# Mutational analysis of an antibody Fv designed against Csx16

The target was the CRISPR-associated protein Csx16 from Piscirickettsiaceae.

Target sequence: MSTLLVTRHVGTIDWLERQGFRVEKVLQHLDIDSVLTGDKVVGNLPIQLAAEVCEKGGRYFHLEVAVPFEYRGKELSAELLDEFNAQISEFKITRVVDGA

Starting Fv, numbered sequentially along each chain: VH: EVQLQESGPSLVKPSQTLSLTCSVTGDKISDSRYSWIRKFPGNKLEYMGYILALDYKRYHPSLKSRISITRDTSKNQYYLQLNSVTTEDTATYYCASSALYVWGAGTTVTVSS VL: DIVLTQSPATLSVTPGDSVSLSCRASQSIRDALHWYQQKSHESPRLLIKYASTLESGIPSRFSGSGSGTDFTLSINSVETEDFGMYFCQQDFFGLATFGGGTKLEIK

The predicted pose of the binder on its target:
Amino acid sequence: MSTLLVTRHVGTIDWLERQGFRVEKVLQHLDIDSVLTGDKVVGNLPIQLAAEVCEKGGRYFHLEVAVPFEYRGKELSAELLDEFNAQISEFKITRVVDGA
Amino acid sequence: EVQLQESGPSLVKPSQTLSLTCSVTGDKISDSRYSWIRKFPGNKLEYMGYILALDYKRYHPSLKSRISITRDTSKNQYYLQLNSVTTEDTATYYCASSALYVWGAGTTVTVSS
Amino acid sequence: DIVLTQSPATLSVTPGDSVSLSCRASQSIRDALHWYQQKSHESPRLLIKYASTLESGIPSRFSGSGSGTDFTLSINSVETEDFGMYFCQQDFFGLATFGGGTKLEIK
Repeated sequence: MSTLLVTRHVGTIDWLERQGFRVEKVLQHLDIDSVLTGDKVVGNLPIQLAAEVCEKGGRYFHLEVAVPFEYRGKELSAELLDEFNAQISEFKITRVVDGA
Repeated sequence: EVQLQESGPSLVKPSQTLSLTCSVTGDKISDSRYSWIRKFPGNKLEYMGYILALDYKRYHPSLKSRISITRDTSKNQYYLQLNSVTTEDTATYYCASSALYVWGAGTTVTVSS
Repeated sequence: DIVLTQSPATLSVTPGDSVSLSCRASQSIRDALHWYQQKSHESPRLLIKYASTLESGIPSRFSGSGSGTDFTLSINSVETEDFGMYFCQQDFFGLATFGGGTKLEIK
């Protein structure tokens, strides 16, 4: 069981470590076939990929932050993420089967 | 299978810099957390710090002014540098993989004039 | 820093005895407590992760319990290969820290 972070940003690593998440691996792109039951996946995944994490018995945690307009596109430090009230929420995401 | 092996000098003089290498096989060090731990005479263990992706690093506060952990992803190696050593830095040094599941065999470093 | 206090410092036992080793944390670490064995001239070996989960390949005579601040490693019917040092380790917050260890030795 591991905590996998999907990000390209060092500020996100720093912020998560401060929240008590032990980040074991950082990936730019999640390989869904490598997700094991009980793994924690943190990031901003597309909904369909997040649903696949949950389907494999993984736990998906979504990083939420309201980035002010003047900071869009800039690298955010852990301090700035705190200032902008970044939050982590666990989601269970399930693809609804088409019952047609 | 992940395997780790420490290498470096076994004797360092006081005030010099201790430099150690950890060679990793079976995993790419660029993605995962890799740590340095030491065991003092008397069986006390100290977690010295780690390196992670994007060169994110975190060090034990008592060592922060003297320690550097770096890596070379092309060689799949990461390194410990400890400056201005004293006899109190005499210890067995271990490298360890993510979550400390796999440890190297350890290398004993004596700091003595 | 989160301080882990292990007791006793030394346990002297005869093979076949059952023993318990204690690890106490200076603040709640929930279940983020791990147990390692280290024999002479070897590197540490993970036995128990997250207080109670037995690592693959570790004999079932080893078990762990506890949460919060009080944790126990139990060895049911000690075998001769079990003698050595035992360390607890936390990774709940900040950098990992280790307990001072318990030496398990033959009586």

Every structure and binding effect described here was predicted by computation rather than measured.

## 1. Heavy-chain D31Y and Y56V

This mutant was predicted to bind worse than the starting design, which remained the reference. Heavy-chain Y56 had covered target V10, I13, D14 and E17 and hydrogen-bonded to D14, whereas valine reached only I13. Heavy-chain Y31 kept the backbone hydrogen bond with target V26 but lost contact with K25. Reduced coverage of the target helix plausibly contributed, although neither mutation was isolated.

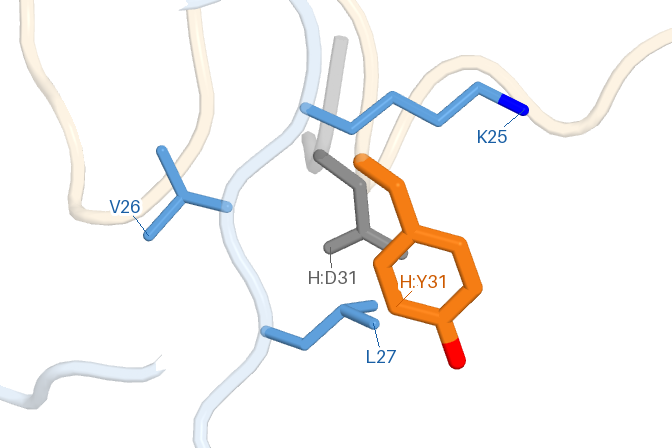
Heavy-chain D31Y, with the old side chain gray, the new one orange, and target K25, V26 and L27 blue. Each close-up shows one of several predicted models, with close polar atoms joined by dashes; only those that persist from model to model count as bonds in the text.

## 2. Heavy-chain R58N and A99N

With these mutations applied, predicted binding was roughly maintained, and neither was kept. R58N removed a positive charge near target R22, while A99N exchanged a backbone hydrogen bond to target E24 for marginal contact. Relief of repulsion may have offset the lost bond.

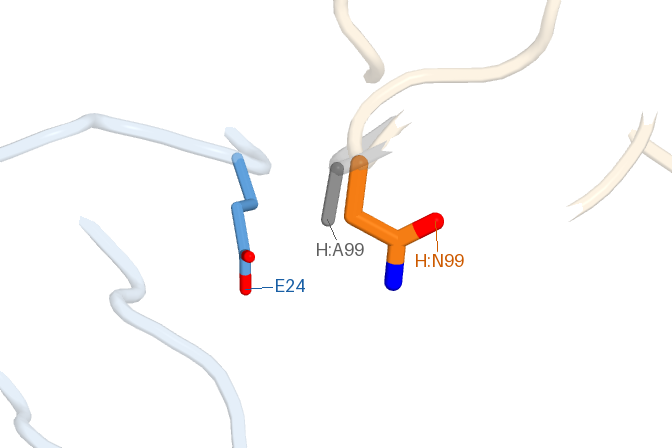
Heavy-chain A99N beside target E24.

## 3. Heavy-chain R33H and light-chain L95A

The modelled effect of this pair was to weaken binding greatly, and it was discarded. Heavy-chain R33 had formed salt bridges with target E17 and E24 and hydrogen bonds to the V23 and E24 backbone; light-chain L95 had only grazed target R22. The mutant could not be placed reliably, but histidine, shorter and mostly uncharged, would be unlikely to preserve those salt bridges.

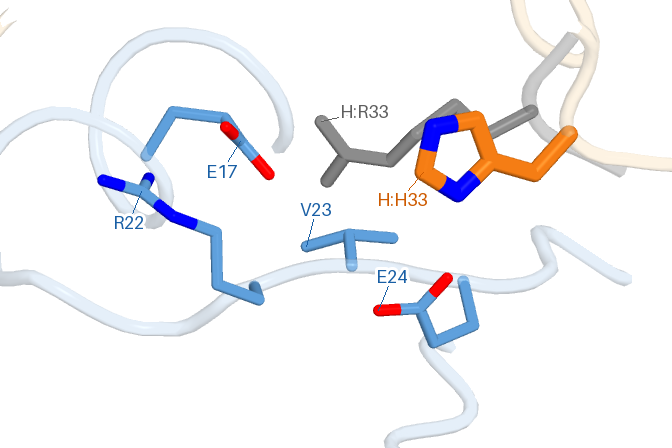
Heavy-chain R33H superposed on the reference pose, with target E17, R22, V23 and E24.

## 4. Light-chain F92Y and F93K

Computation suggested essentially unchanged binding for this mutant, so the reference stood. A backbone hydrogen bond to target R22 passed from light-chain position 93 to Y92, and K93 settled against target G20. Contacts at this loop appeared merely to be redistributed.

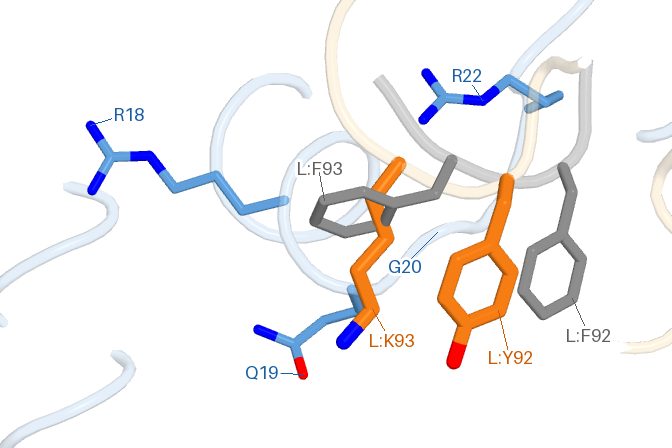
Light-chain F92Y and F93K with target R18, Q19, G20 and R22.

## 5. Heavy-chain A99Q and light-chain D91E

These mutations appeared neutral for predicted binding and were not retained. Heavy-chain Q99 lay against target E24 and hydrogen-bonded to the target M1 backbone, replacing the earlier bond to E24. Light-chain E91 kept its backbone hydrogen bond to target R22 but lost the packing there, so gains and losses may have balanced.

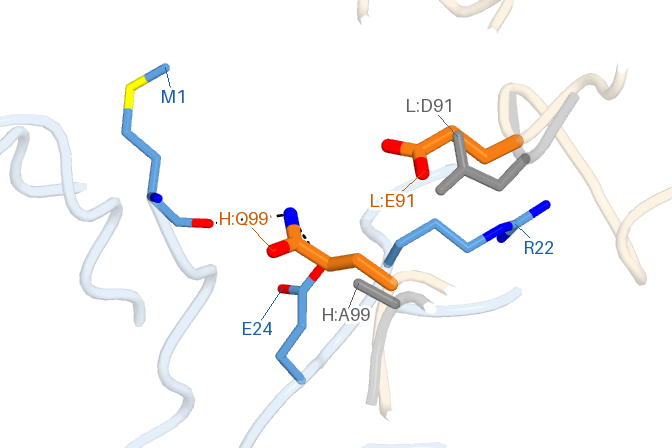
Heavy-chain A99Q and light-chain D91E with target M1, R22 and E24.

## 6. Heavy-chain Y56L and S98N

Relative to the reference, this pair was predicted to disfavor complex formation strongly, and it was rejected. Heavy-chain L56 still met target V10 and I13 but no longer D14 or E17, while N98 contacted target E24 without serine's hydrogen bond. Heavy-chain R33 also lost its salt bridge to E24. New salt bridges from heavy-chain D27 and R58 to target K25 and D14, respectively, evidently did not compensate. As in the first mutant, an aliphatic residue seemed a poor substitute for tyrosine on this partly polar helix.

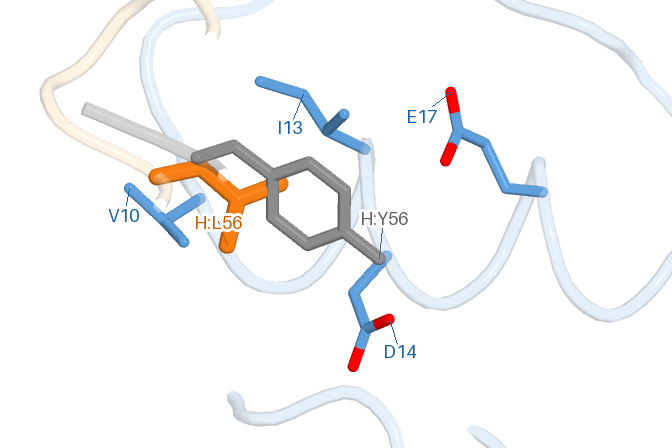
Heavy-chain Y56L with target V10, I13, D14 and E17.

## 7. Heavy-chain L52I and S98A

This mutant was about equivalent to the reference in predicted binding and did not replace it. Heavy-chain I52 retained target V23 and V26 and added K25. Heavy-chain A98 touched target E24 without a hydrogen bond, and light-chain G94 lost its bond to target R22. The serine's bond therefore seemed dispensable, and its loss alone probably did not explain the preceding result.

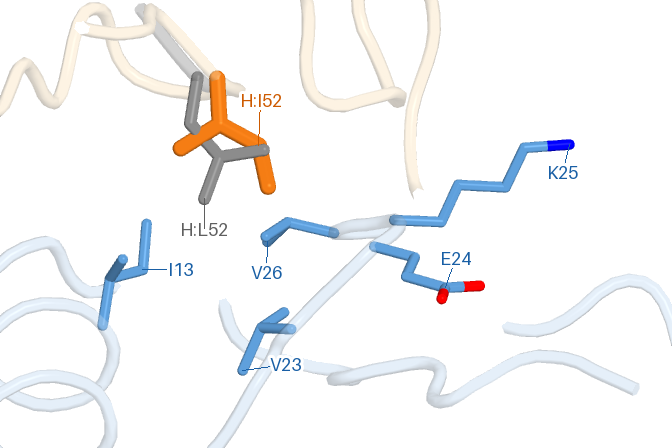
Heavy-chain L52I with target I13 and V23 to V26.

## 8. Light-chain F93K and A96S

With these mutations applied, predicted binding was enhanced, and the mutant became the reference. Light-chain K93 gave up a backbone hydrogen bond to target R22 and only brushed E17 and R22. Light-chain S96 made slight contact with R22, where alanine had made no lasting one. Heavy-chain L52 gained target I13, but heavy-chain R33 and Y50 lost their bonds to target E17. These contacts did not explain the gain. F93K had been neutral alongside F92Y, which pointed toward A96S without isolating it.

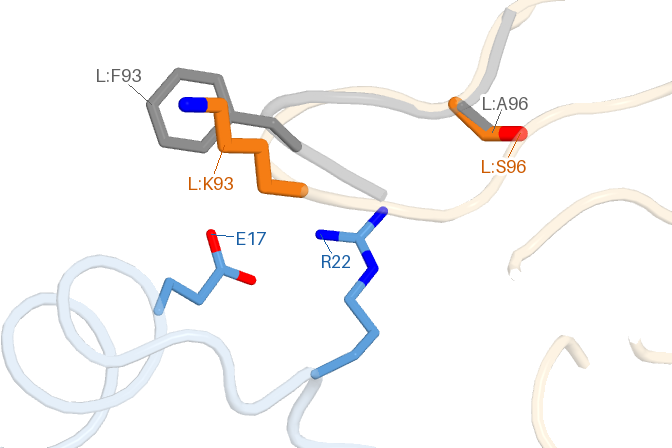
Light-chain F93K and A96S near target E17 and R22, with the two binders superposed.

## 9. Heavy-chain A53P and A99L

The computed effect of this pair was to strengthen binding, and both mutations entered the reference. Heavy-chain L99 rested against target R22 and E24, where alanine had scarcely reached E24; leucine may suit the aliphatic stems of these charged residues. Heavy-chain P53 kept the contact with target V26 and may have stiffened its loop. Heavy-chain R33 also recovered its bonds to target E17 and V23, and heavy-chain D27 formed a salt bridge with target K25. Neither mutation could be credited separately.

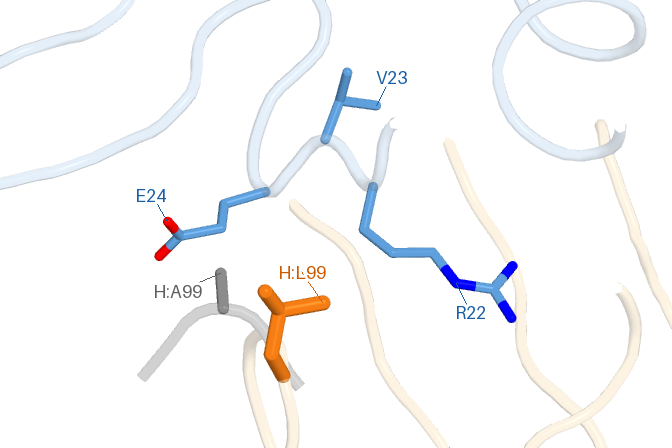
Heavy-chain A99L near target R22, V23 and E24, with the two binders superposed.

## 10. Light-chain I29V and D91E

Modelling suggested little change in binding, and neither mutation was adopted. Light-chain position 29 made no persistent target contact in either form. Light-chain E91 preserved the salt bridge and backbone hydrogen bond to target R22, suggesting that either acidic residue could serve.

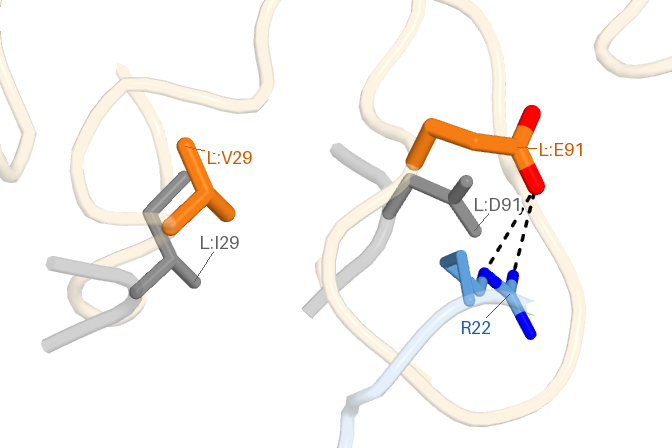
Light-chain I29V and D91E with target R22.

## 11. Heavy-chain L100R and light-chain L95S

This pair represented a loss for predicted binding and was dropped. Neither residue at heavy-chain position 100 engaged the target steadily, and light-chain S95 lost leucine's faint contact with target R22. Elsewhere, the salt bridge to target K25 moved from heavy-chain D27 to D31, and heavy-chain Y50 and L52 ceased packing against target E17. Replacing the leucines may have disturbed the binding loops indirectly.

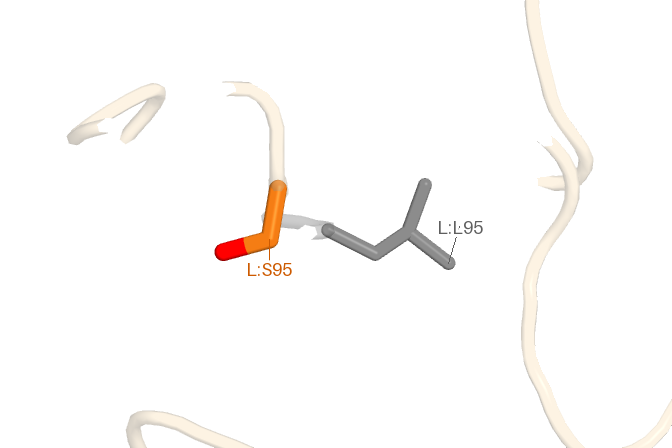
Light-chain L95S, with no target residue near enough to be drawn.

## 12. Heavy-chain P53A and L99R

Compared with the reference, these mutations were expected to disfavor complex formation and were not kept. Heavy-chain A53 still met target V26. Heavy-chain R99, however, left target R22 and E24, bonding instead to target S2 and D39 while approaching the like-charged K25. Heavy-chain R33 switched its salt bridge from target E17 to E24. Lost leucine packing was a plausible cause, though proline was removed simultaneously.

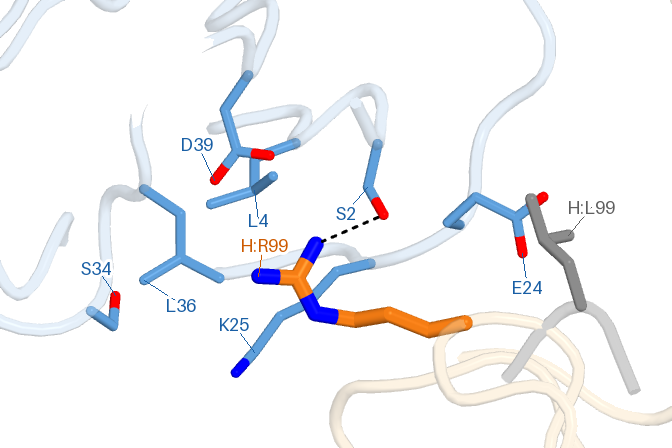
Heavy-chain L99R near target S2, E24, K25 and D39, with the two binders superposed.

## 13. Heavy-chain L100R and light-chain D91E

This mutant was worse than the reference in computed binding and was set aside. Heavy-chain R100 again lacked a stable target contact. Light-chain E91 stayed against target R22 but lost the salt bridge and approached the negatively charged target E24. The salt bridge from heavy-chain D27 to target K25 also disappeared. Since D91E had twice been tolerated, L100R seemed the likelier cause.

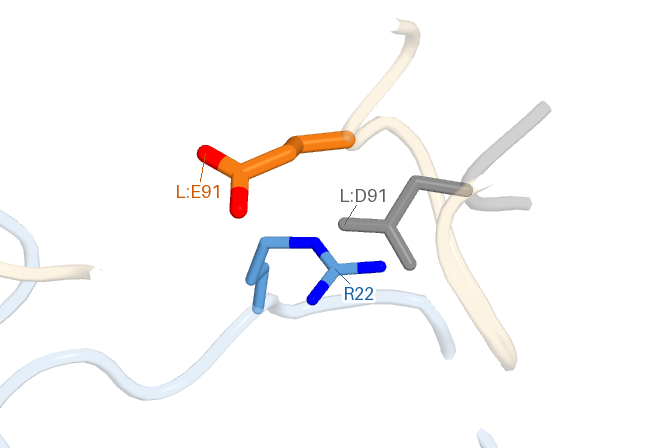
Light-chain D91E beside target R22.

## 14. Light-chain D91E and L95S

With this pair applied, predicted binding was reduced, leaving the reference unchanged. Light-chain E91 kept the salt bridge to target R22, but both it and G94 lost their backbone hydrogen bonds to that residue, and S95 lost its slight contact. Light-chain L95 may thus have helped shape this loop, consistent with the decline in every mutant that replaced it.

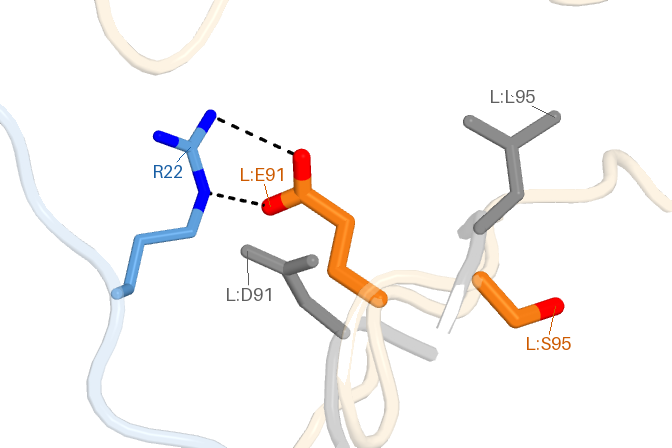
Light-chain D91E and L95S with target R22.

## 15. Heavy-chain K28S and L100R

The predicted effect of these mutations was to weaken binding, and they were rejected. Neither position held a target contact before or after. As in both earlier L100R mutants, heavy-chain D27 lost its salt bridge to target K25, and heavy-chain Y50 its packing against target E17. The recurrence suggested that L100 supported the interface from within the Fv.

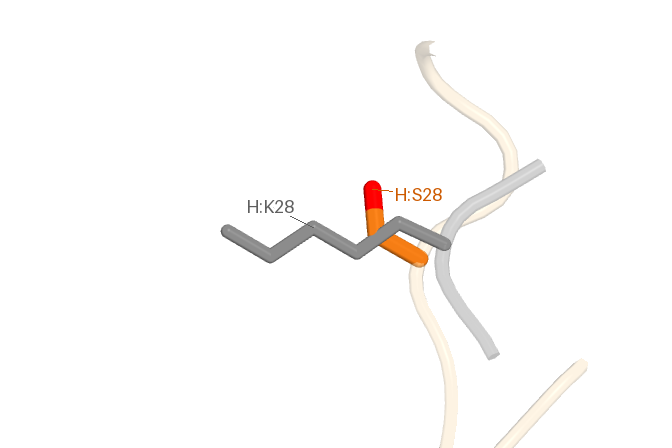
Heavy-chain K28S, with no target residue close enough to appear.

## 16. Heavy-chain R33V and light-chain F92Y

Computation suggested far poorer binding for this mutant, and the reference was retained. No dependable pose emerged, but valine could reproduce neither the salt bridge from heavy-chain R33 to target E17 nor its side-chain bond to the V23 backbone. Light-chain F92 had only skimmed target G20 and R22, and F92Y had been tolerated earlier, so losing the arginine was the more probable cause.

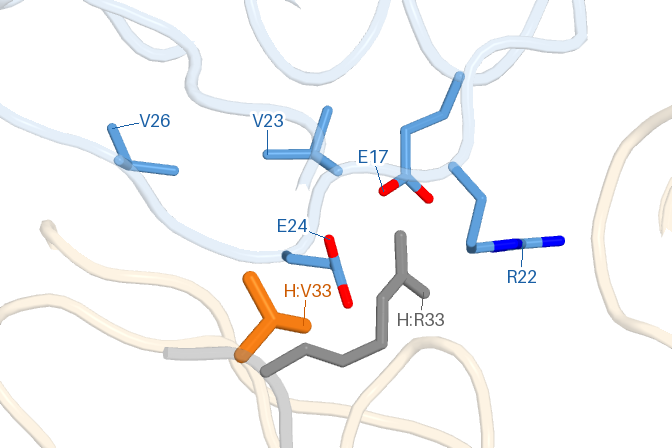
Heavy-chain R33V with target E17, R22, V23, E24 and V26.

## The best design and the target's preferences

The best design was mutant 9, carrying heavy-chain A53P and A99L with light-chain F93K and A96S. It was predicted to bind far better than the starting Fv, through a confidently modelled interface.

Final sequence: VH: EVQLQESGPSLVKPSQTLSLTCSVTGDKISDSRYSWIRKFPGNKLEYMGYILPLDYKRYHPSLKSRISITRDTSKNQYYLQLNSVTTEDTATYYCASSLLYVWGAGTTVTVSS VL: DIVLTQSPATLSVTPGDSVSLSCRASQSIRDALHWYQQKSHESPRLLIKYASTLESGIPSRFSGSGSGTDFTLSINSVETEDFGMYFCQQDFKGLSTFGGGTKLEIK

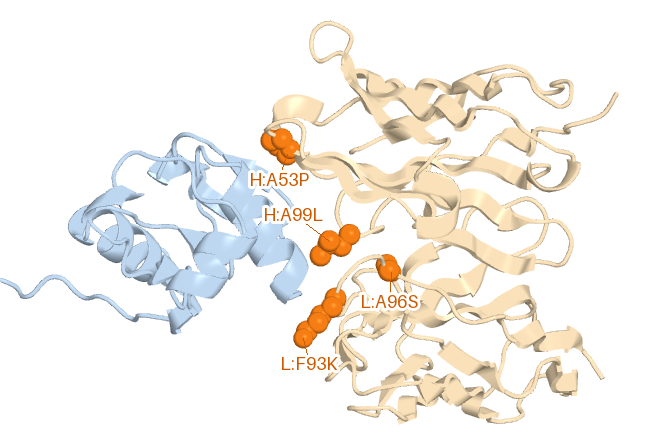
The final complex, with the target pale blue, the binder pale orange, and side chains differing from the start as orange spheres.

The predictions favored arginine at heavy-chain position 33, linking target E17 to the V23 and E24 backbone, and tyrosine at heavy-chain position 56, spanning the helix from V10 to E17. Around them, hydrophobic heavy-chain L52 and L54 supplied packing, Y50 hydrogen-bonded to target E17, and D27 and D31 held the target strand at K25 to L27. Target R22 was met by an acidic residue at light-chain position 91 and the nearby loop backbone.

The favored mutations came as pairs: heavy-chain proline 53 with leucine 99, and light-chain lysine 93 with serine 96. Although each was tested only in combination, the predictions argued against shortening heavy-chain R33, making Y56 aliphatic, placing arginine at heavy-chain position 99 or 100, or replacing light-chain L95 with a small residue.